Biochemist: The target is a PAS domain-containing protein from Pseudomonadota: MNNSKGIFFPMFKAPVQLSDLEYDVHKELFSYWDKIRGSKPMPSRTDFDPIDVPGLLTHISMVDIEPETGRYKYRLVGSETVTGVGEDYTGRYLDELPVMSGVIERYNWMLENKIPYLYRGQFIWSKKDYLDYCALNLPFSDDGVTVNIIMTGVVCFLSNHTERQYPRKR

The starting minibinder is: MSEEVREAVKAGKEFAKRARRGELSKEEIKRESKRLLKRLDRVLSKRKNGKVNAVILEIYKYTGEPERAVKFFRRIMKQ

Computed backbone of the complex, before any changes:
């Protein structure tokens, strides 16, 4: 029995194995990330080529870690995430946003551990308007040691769905 | 400026919604996507915007132009 509709509790899962992933978007993105890193702990930015994953591009968000400050800054917010949060975060530092402390804590963990993690949570607009999501977070490193990009694949869903379309009415 | 951005994003999202629902002909998709992409590119030329980036990628989902989506995403990757 699945109770994930609005009452499923937030979950953090690391390390991530392919068998942990319920959604095709995540399976494809994780498999690609693992392939392009080869024997390295993490792939570099240049290892990623969007021509290899054209069907995933609207699901991807990217965050830069600014080298001099260590601050997280959105480079790209995927359309699945944009619908959920309702605001343009490009060019915004995460620490300037009101509900990002949990995200920042998990990103700090990833910078330390340098491996993917899976997170399940909720976007909530009101008592009656919410969206469950599952976020696969993938570290990138240009020097093999320091995480400098976090790529996230977001899937939004209702109970018992592998994927969910966003609400169509306003 | 933020009103211009908001309106352009809104127009792009409405296009994508209608395209996804099958409410637009191939010719309408071609005409409207070209108009919207030009508008969104103009907004981007003034300032980076991830919401605009996301809408452009979503529009390309419906135009049958995956090479353009890939080229656009490569630009995003380069900063």
């Amino acid at each position: 029995m699945n109770n994930s509709k609005g009452i499923f509790f937030p979950m953090f899962k690391a390390p991530v194995q392919l068998s942990d992933l319920e959604y095709d978007v995540h399976k494809e993105l994780f498999s690609y990330w693992d392939k392009i890193r080869g024997s390295k702990p993490m792939p570099s930015r240049t290892d990623f080529d969007p021509i290899d994953v054209p069907g995933l591009l609207t699901h991807i968000s990217m965050v830069d870690i600014e080298p001099e400050t260590g601050r997280y800054k959105y480079r790209l917010v995927g359309s699945e995430t944009v619908t959920g949060v309702g605001e343009d975060y490009t060019g915004r530092y995460l620490d300037e946003l009101p509900v990002m402390s949990g995200v920042i804590e998990r990103y700090n963990w990833m910078l330390e551990n340098k491996i993917p993690y899976l997170y399940r949570g909720q976007f909530i607009w009101s008592k009656k308007d919410y969206l469950d999501y599952c976020a696969l977070n993938l570290p990138f490193s240009d020097d093999g040691v320091t995480v400098n990009i976090i790529m996230t694949g977001v899937v939004c869903f209702l109970s018992n769905h592998t994927e969910r379309q966003y609400p169509r009415k306003r | 400026m933020s009103e211009e951005v908001r309106e352009a994003v809104k127009a792009g999202k409405e296009f994508a919604k209608r395209a996804r629902r099958g409410e637009l002909s191939k010719e309408e998709i071609k005409r409207e996507s070209k108009r919207l992409l030009k508008r969104l590119d103009r907004v981007l030329s003034k300032r980076k915007n991830g919401k605009v980036n996301a809408v452009i990628l979503e529009i390309y989902k419906y135009t049958g132009e995956p090479e353009r989506a890939v080229k656009f995403f490569r630009r995003i990757m380069k900063q």

Structural biologist: All structures and binding outcomes here are model predictions, so experiments could tell a different story.

Biochemist: What does K48→I/E58→D/M77→N do to the binder?

Structural biologist: Computed binding goes down, and no reliable pose emerges. Binder K48 had no stable contact and E58 only grazed the target, whereas M77, in helix 4, lay against target F48 and M62. Polar asparagine may suit that greasy patch poorly, but the substitutions cannot be separated.

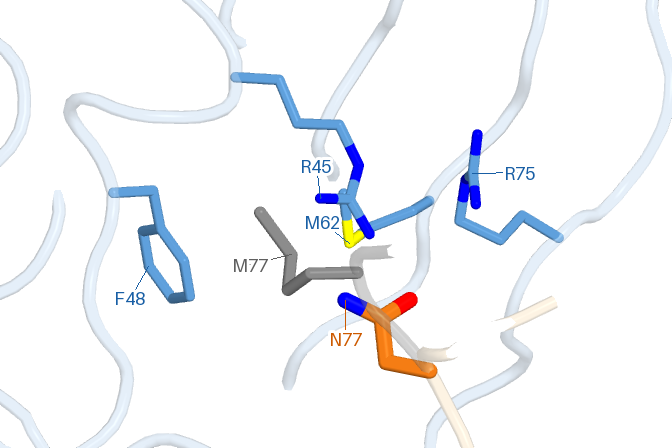
M77→N near target F48 and M62, with the old side chain gray, the new one orange and target residues blue. Each close-up shows one of several predicted models, with close polar atoms joined by dashes; the discussion ignores those that don't recur across predictions.

Biochemist: And I76→L, also in helix 4?

Structural biologist: It ranks higher and becomes the working design. Isoleucine touched target R75 and L76, with a backbone hydrogen bond to R75; leucine keeps only the L76 contact. Elsewhere, binder G50 gains a backbone hydrogen bond to target D88 and binder M77 reaches target P50, while binder F73 loses target F48 and M62. Leucine's different branching may let the helix settle more favorably.

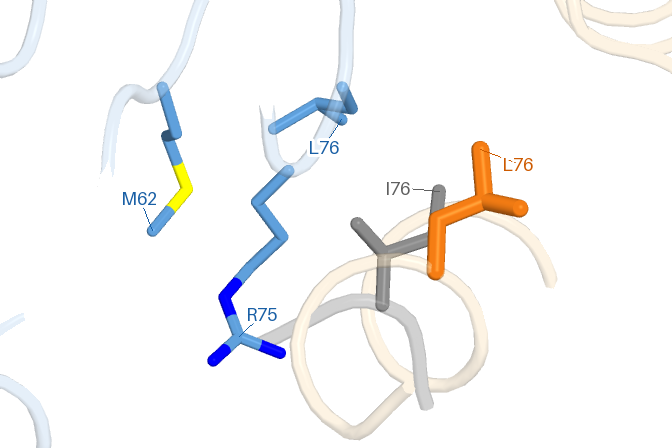
I76→L beside target M62, R75 and L76.

Biochemist: What about D41→E/L76→I?

Structural biologist: That variant is predicted to bind worse. Binder position 41, in helix 2, has no lasting contact either way. Isoleucine recovers its bond to target R75, but binder M77 loses target P50. The reversion is the likelier cause, given the previous result.

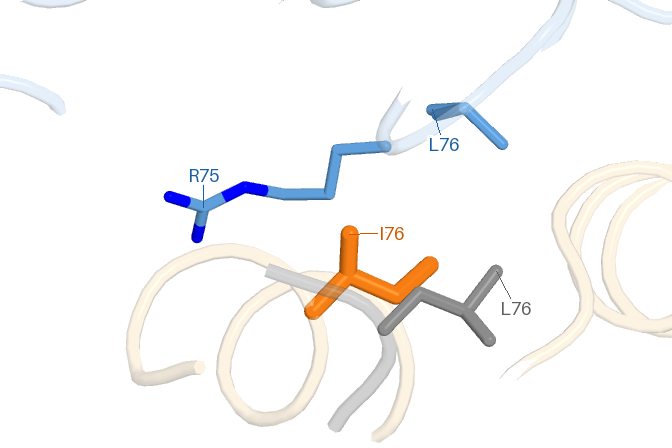
L76→I beside target R75 and L76.

Biochemist: How does F73→I fare?

Structural biologist: Far lower in the ranking, with no dependable pose. This helix 4 phenylalanine nestles among target P50, L57, I60 and L76. Isoleucine is hydrophobic too, but probably cannot fill the space like a flat ring.

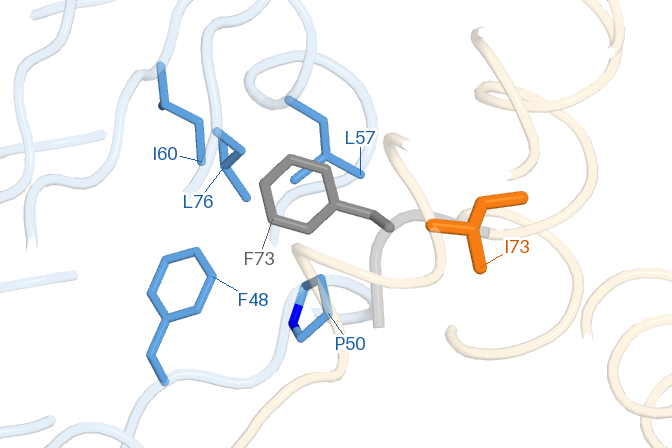
F73→I among target P50, L57, I60 and L76.

Biochemist: And G50→N, at the start of helix 3?

Structural biologist: Computed binding drops sharply, and the binder cannot be placed with confidence. The glycine's backbone was hydrogen-bonded to target D88. A side chain might crowd that close approach or alter the local backbone.

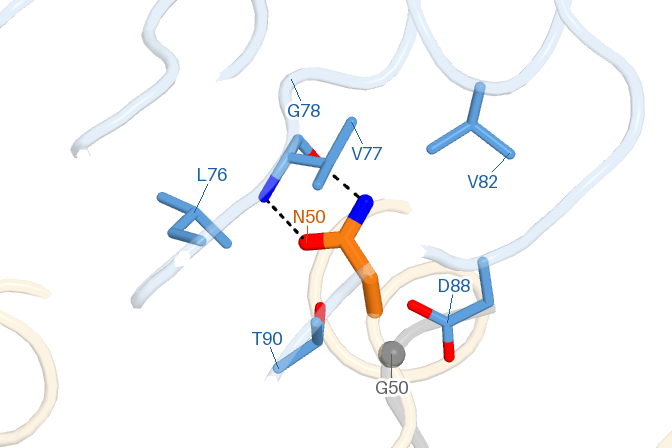
G50→N near target V82, D88 and T90.

Biochemist: What happens with A54→H?

Structural biologist: It underperforms in silico, leaving the pose uncertain. Binder A54, in helix 3, sits against target S79 and V82, with a backbone hydrogen bond to S79. An imidazole is plausibly too bulky there.

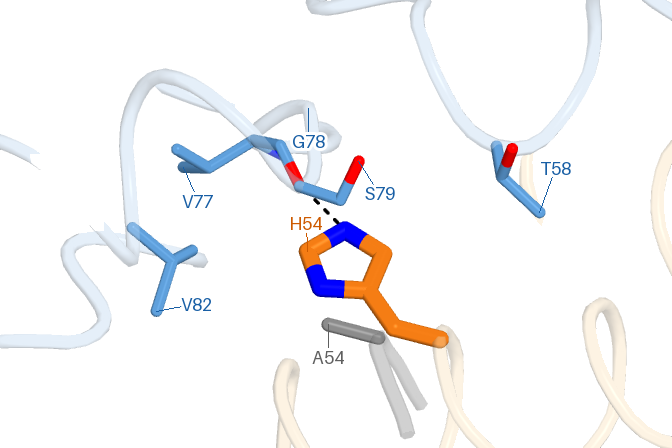
A54→H beside target S79 and V82.

Biochemist: And N49→K, in the loop before helix 3?

Structural biologist: It is much inferior by the score, without a trustworthy pose. The asparagine only brushed target D88, so contacts don't explain the size of the loss.

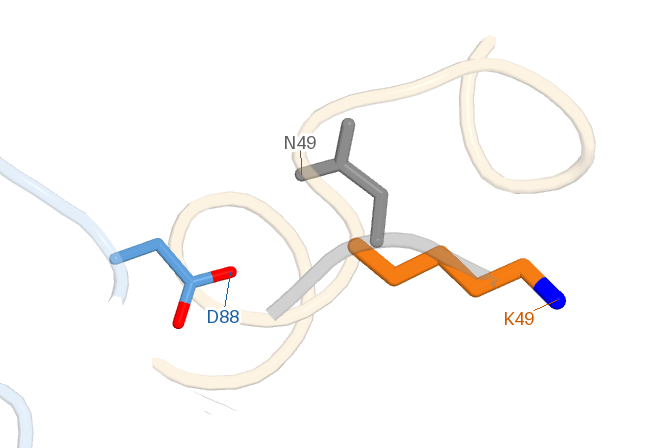
N49→K near target D88.

Biochemist: What comes of E58→A/F73→L/R74→K?

Structural biologist: Predicted binding is far worse, and no clear pose forms. Binder E58 hydrogen-bonded to target S79, F73 filled the hydrophobic patch, and R74 lay on target P50 and made a salt bridge with D49. Alanine lacks the carboxylate, leucine the ring and lysine the guanidinium; any could contribute.

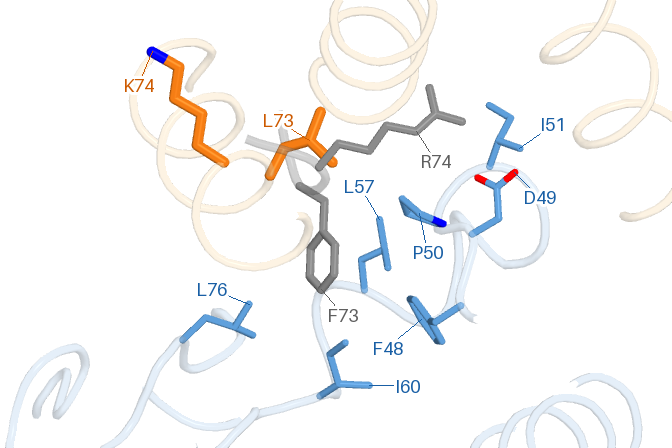
F73→L/R74→K near target D49, P50, L57 and I60.

Biochemist: What about F73→Y?

Structural biologist: It ranks far lower, with no credible placement. The ring is retained, but its added hydroxyl may be crowded or left without a partner among target P50, L57, I60 and L76.

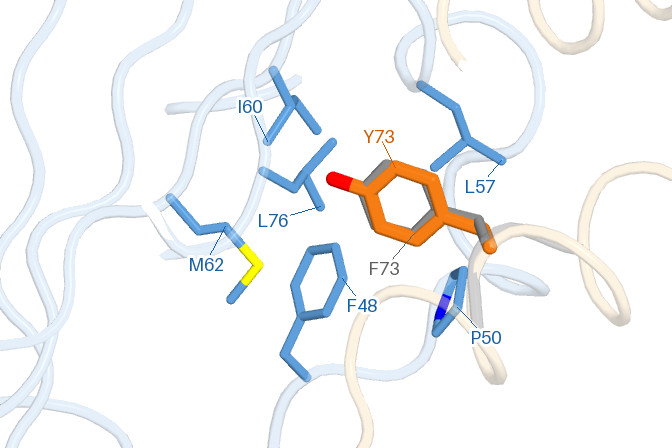
F73→Y among target P50, L57, I60 and L76.

Biochemist: And K51→H, in helix 3?

Structural biologist: Computed binding goes up, making this the working design. Lysine lay along target E87 and D88 and hydrogen-bonded to the G86 backbone. Histidine rests on target V82 and E87 instead. A compact side chain reaching the valine may be worth more here than a positive charge.

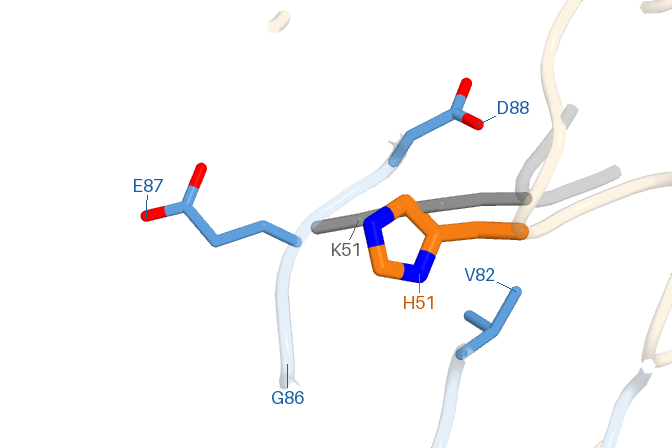
K51→H near target V82, G86, E87 and D88.

Biochemist: How does F73→Y do with H51 present?

Structural biologist: It again underperforms badly in silico, and the pose is unresolved. Binder F73 had the same nonpolar neighbors as before, so the hydroxyl presumably meets the same difficulty.

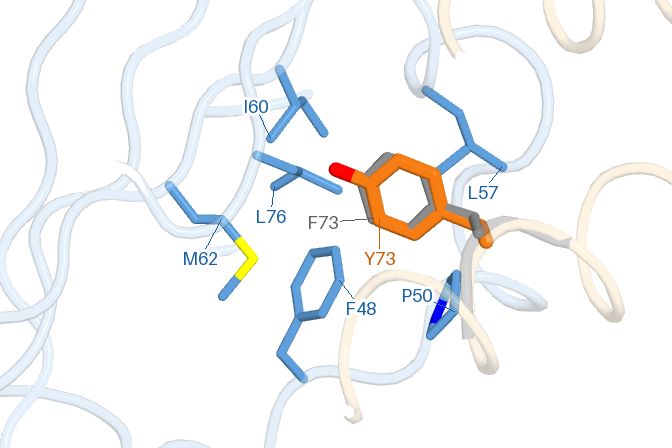
F73→Y near target F48, P50, I60 and M62.

Biochemist: And R20→M/V70→M?

Structural biologist: Computed binding falls steeply, with no convincing pose. Binder R20, in helix 1, had no regular partner, while V70, in helix 4, sat on target P50 and I51. Methionine may be too long for that spot, though neither substitution is isolated.

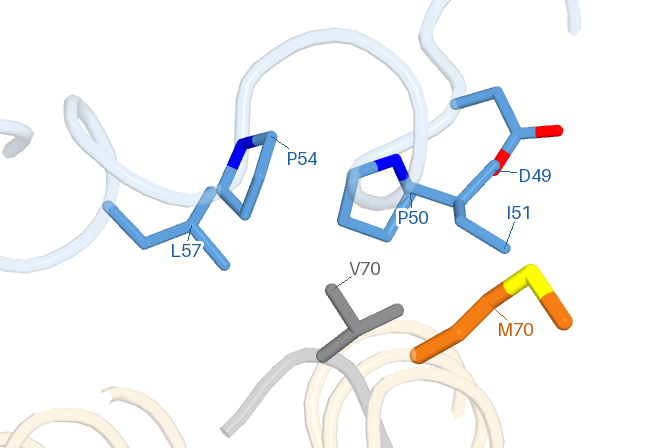
V70→M beside target P50, I51 and P54.

Biochemist: What does I59→T do?

Structural biologist: It ranks about level and is not carried forward. Neither side chain at this helix 3 position engages the target consistently, which fits the outcome.

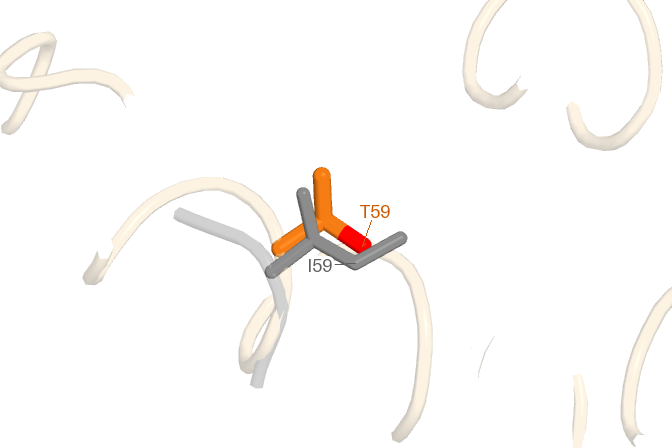
I59→T, with no target residue close enough to draw.

Biochemist: And G50→R?

Structural biologist: It is predicted to bind much worse. Glycine's backbone bond to target D88 gives way to glancing contacts with target Y74, D88 and T90, and binder A54 loses its hold on target S79 and V82. Together with asparagine's result, this suggests little room for a side chain.

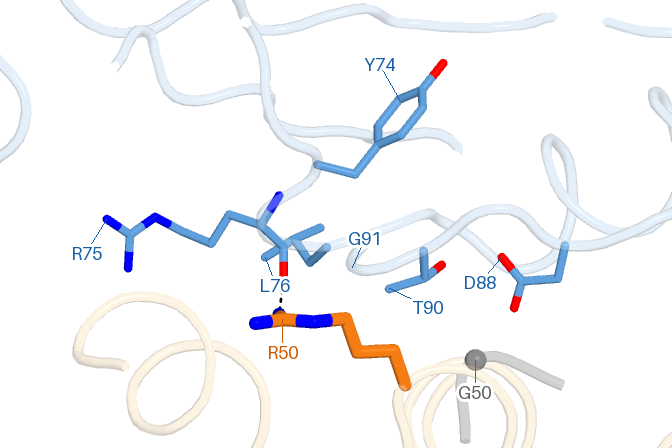
G50→R near target Y74, D88 and T90.

Biochemist: What about R20→W/F73→W/K78→E?

Structural biologist: The variant is far inferior by the score and has no reliable pose. Binder R20 had no stable contact, and K78 only skimmed target R75. Tryptophan overfilling the site of binder F73 is my suspicion, but the other substitutions could matter too.

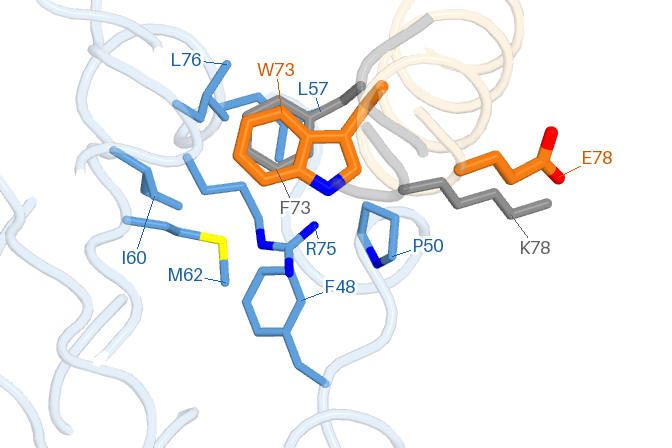
F73→W/K78→E near target P50, I60, R75 and L76.

Biochemist: And H51→N/M77→L?

Structural biologist: This outperforms the working design in silico and replaces it. Asparagine keeps target V82, trades E87 for D88 and hydrogen-bonds to the G86 backbone. Leucine preserves methionine's packing on target F48, P50 and M62 and its backbone bond to R75. Binder F73 regains target F48, although binder A54 loses its S79 bond and V82 contact. Either substitution could account for the gain.

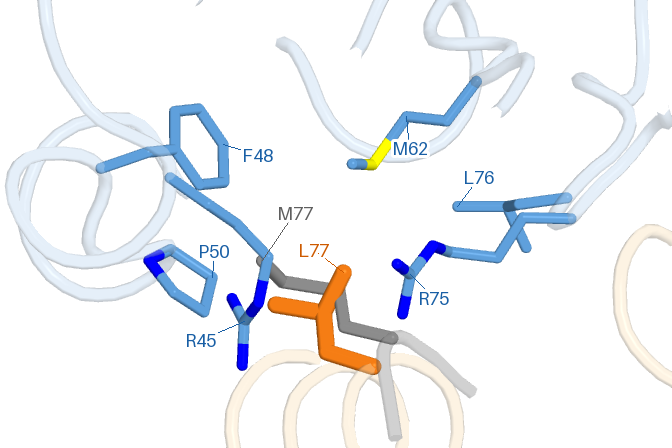
M77→L beside target F48, P50, M62 and R75.

Biochemist: How does K17→E/K61→V/P66→Y fare?

Structural biologist: It is predicted to bind far better and becomes the working design. Binder K17, in helix 1, had no partner; glutamate forms a salt bridge with target R164. In helix 3, K61 only grazed target T58 and H59, whereas valine sits against G55 and T58. In helix 4, P66 skimmed target P54, while tyrosine covers P54 and G55.

The pose also shifts. Binder R20 hydrogen-bonds to the target's Q165 backbone, despite nearing the like-charged R164, while binder G50 and N51 lose their bonds to target D88 and G86. Charge pairing and broader packing probably help, but no single substitution can take the credit.

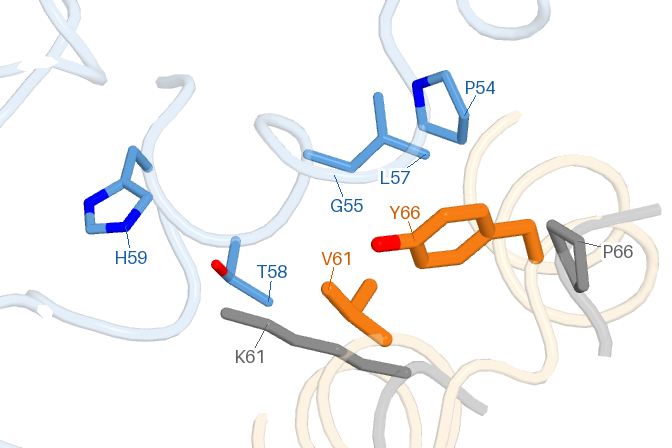
K61→V/P66→Y near target P54, G55 and T58.

Biochemist: Which design is best overall?

Structural biologist: That one, which ranks far above the start and has a confidently predicted interface. It carries K17→E/K51→N/K61→V/P66→Y/I76→L/M77→L.

Its sequence is: MSEEVREAVKAGKEFAERARRGELSKEEIKRESKRLLKRLDRVLSKRKNGNVNAVILEIYVYTGEYERAVKFFRRLLKQ

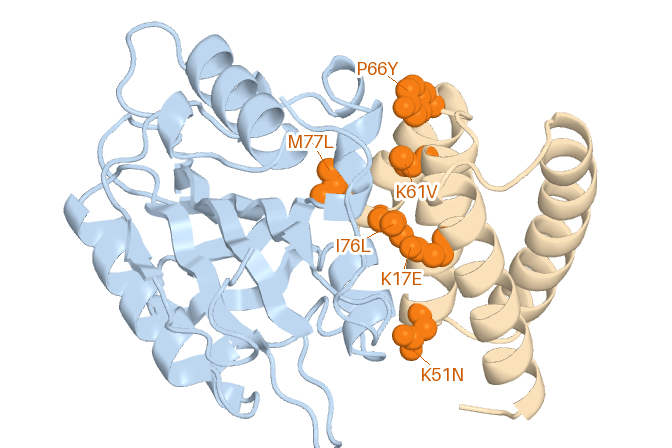
The final complex, with the target pale blue, the binder pale orange and side chains that differ from the start as orange spheres.

Biochemist: So what does this target want from a binder?

Structural biologist: The predictions favor a hydrophobic helix 4 face built around F73, against target F48, P50, L57, I60 and L76. Binder V70 and Y66 cover the area around target P54, and leucines at 76 and 77 meet target L76. In helix 3, a small A54 fits against target S79 and V82, V61 rests on target G55 and T58, and E58 and Y62 hydrogen-bond around target E80. Salt bridges join binder R74 to target D49 and binder E17 to target R164, though neither is tested alone.

The predictions argue against replacing binder F73, even with tyrosine, and against isoleucine at 76 or histidine at 54. They also favor leaving binder N49 and G50 unchanged, with the caveat that those variants predate the shift in pose.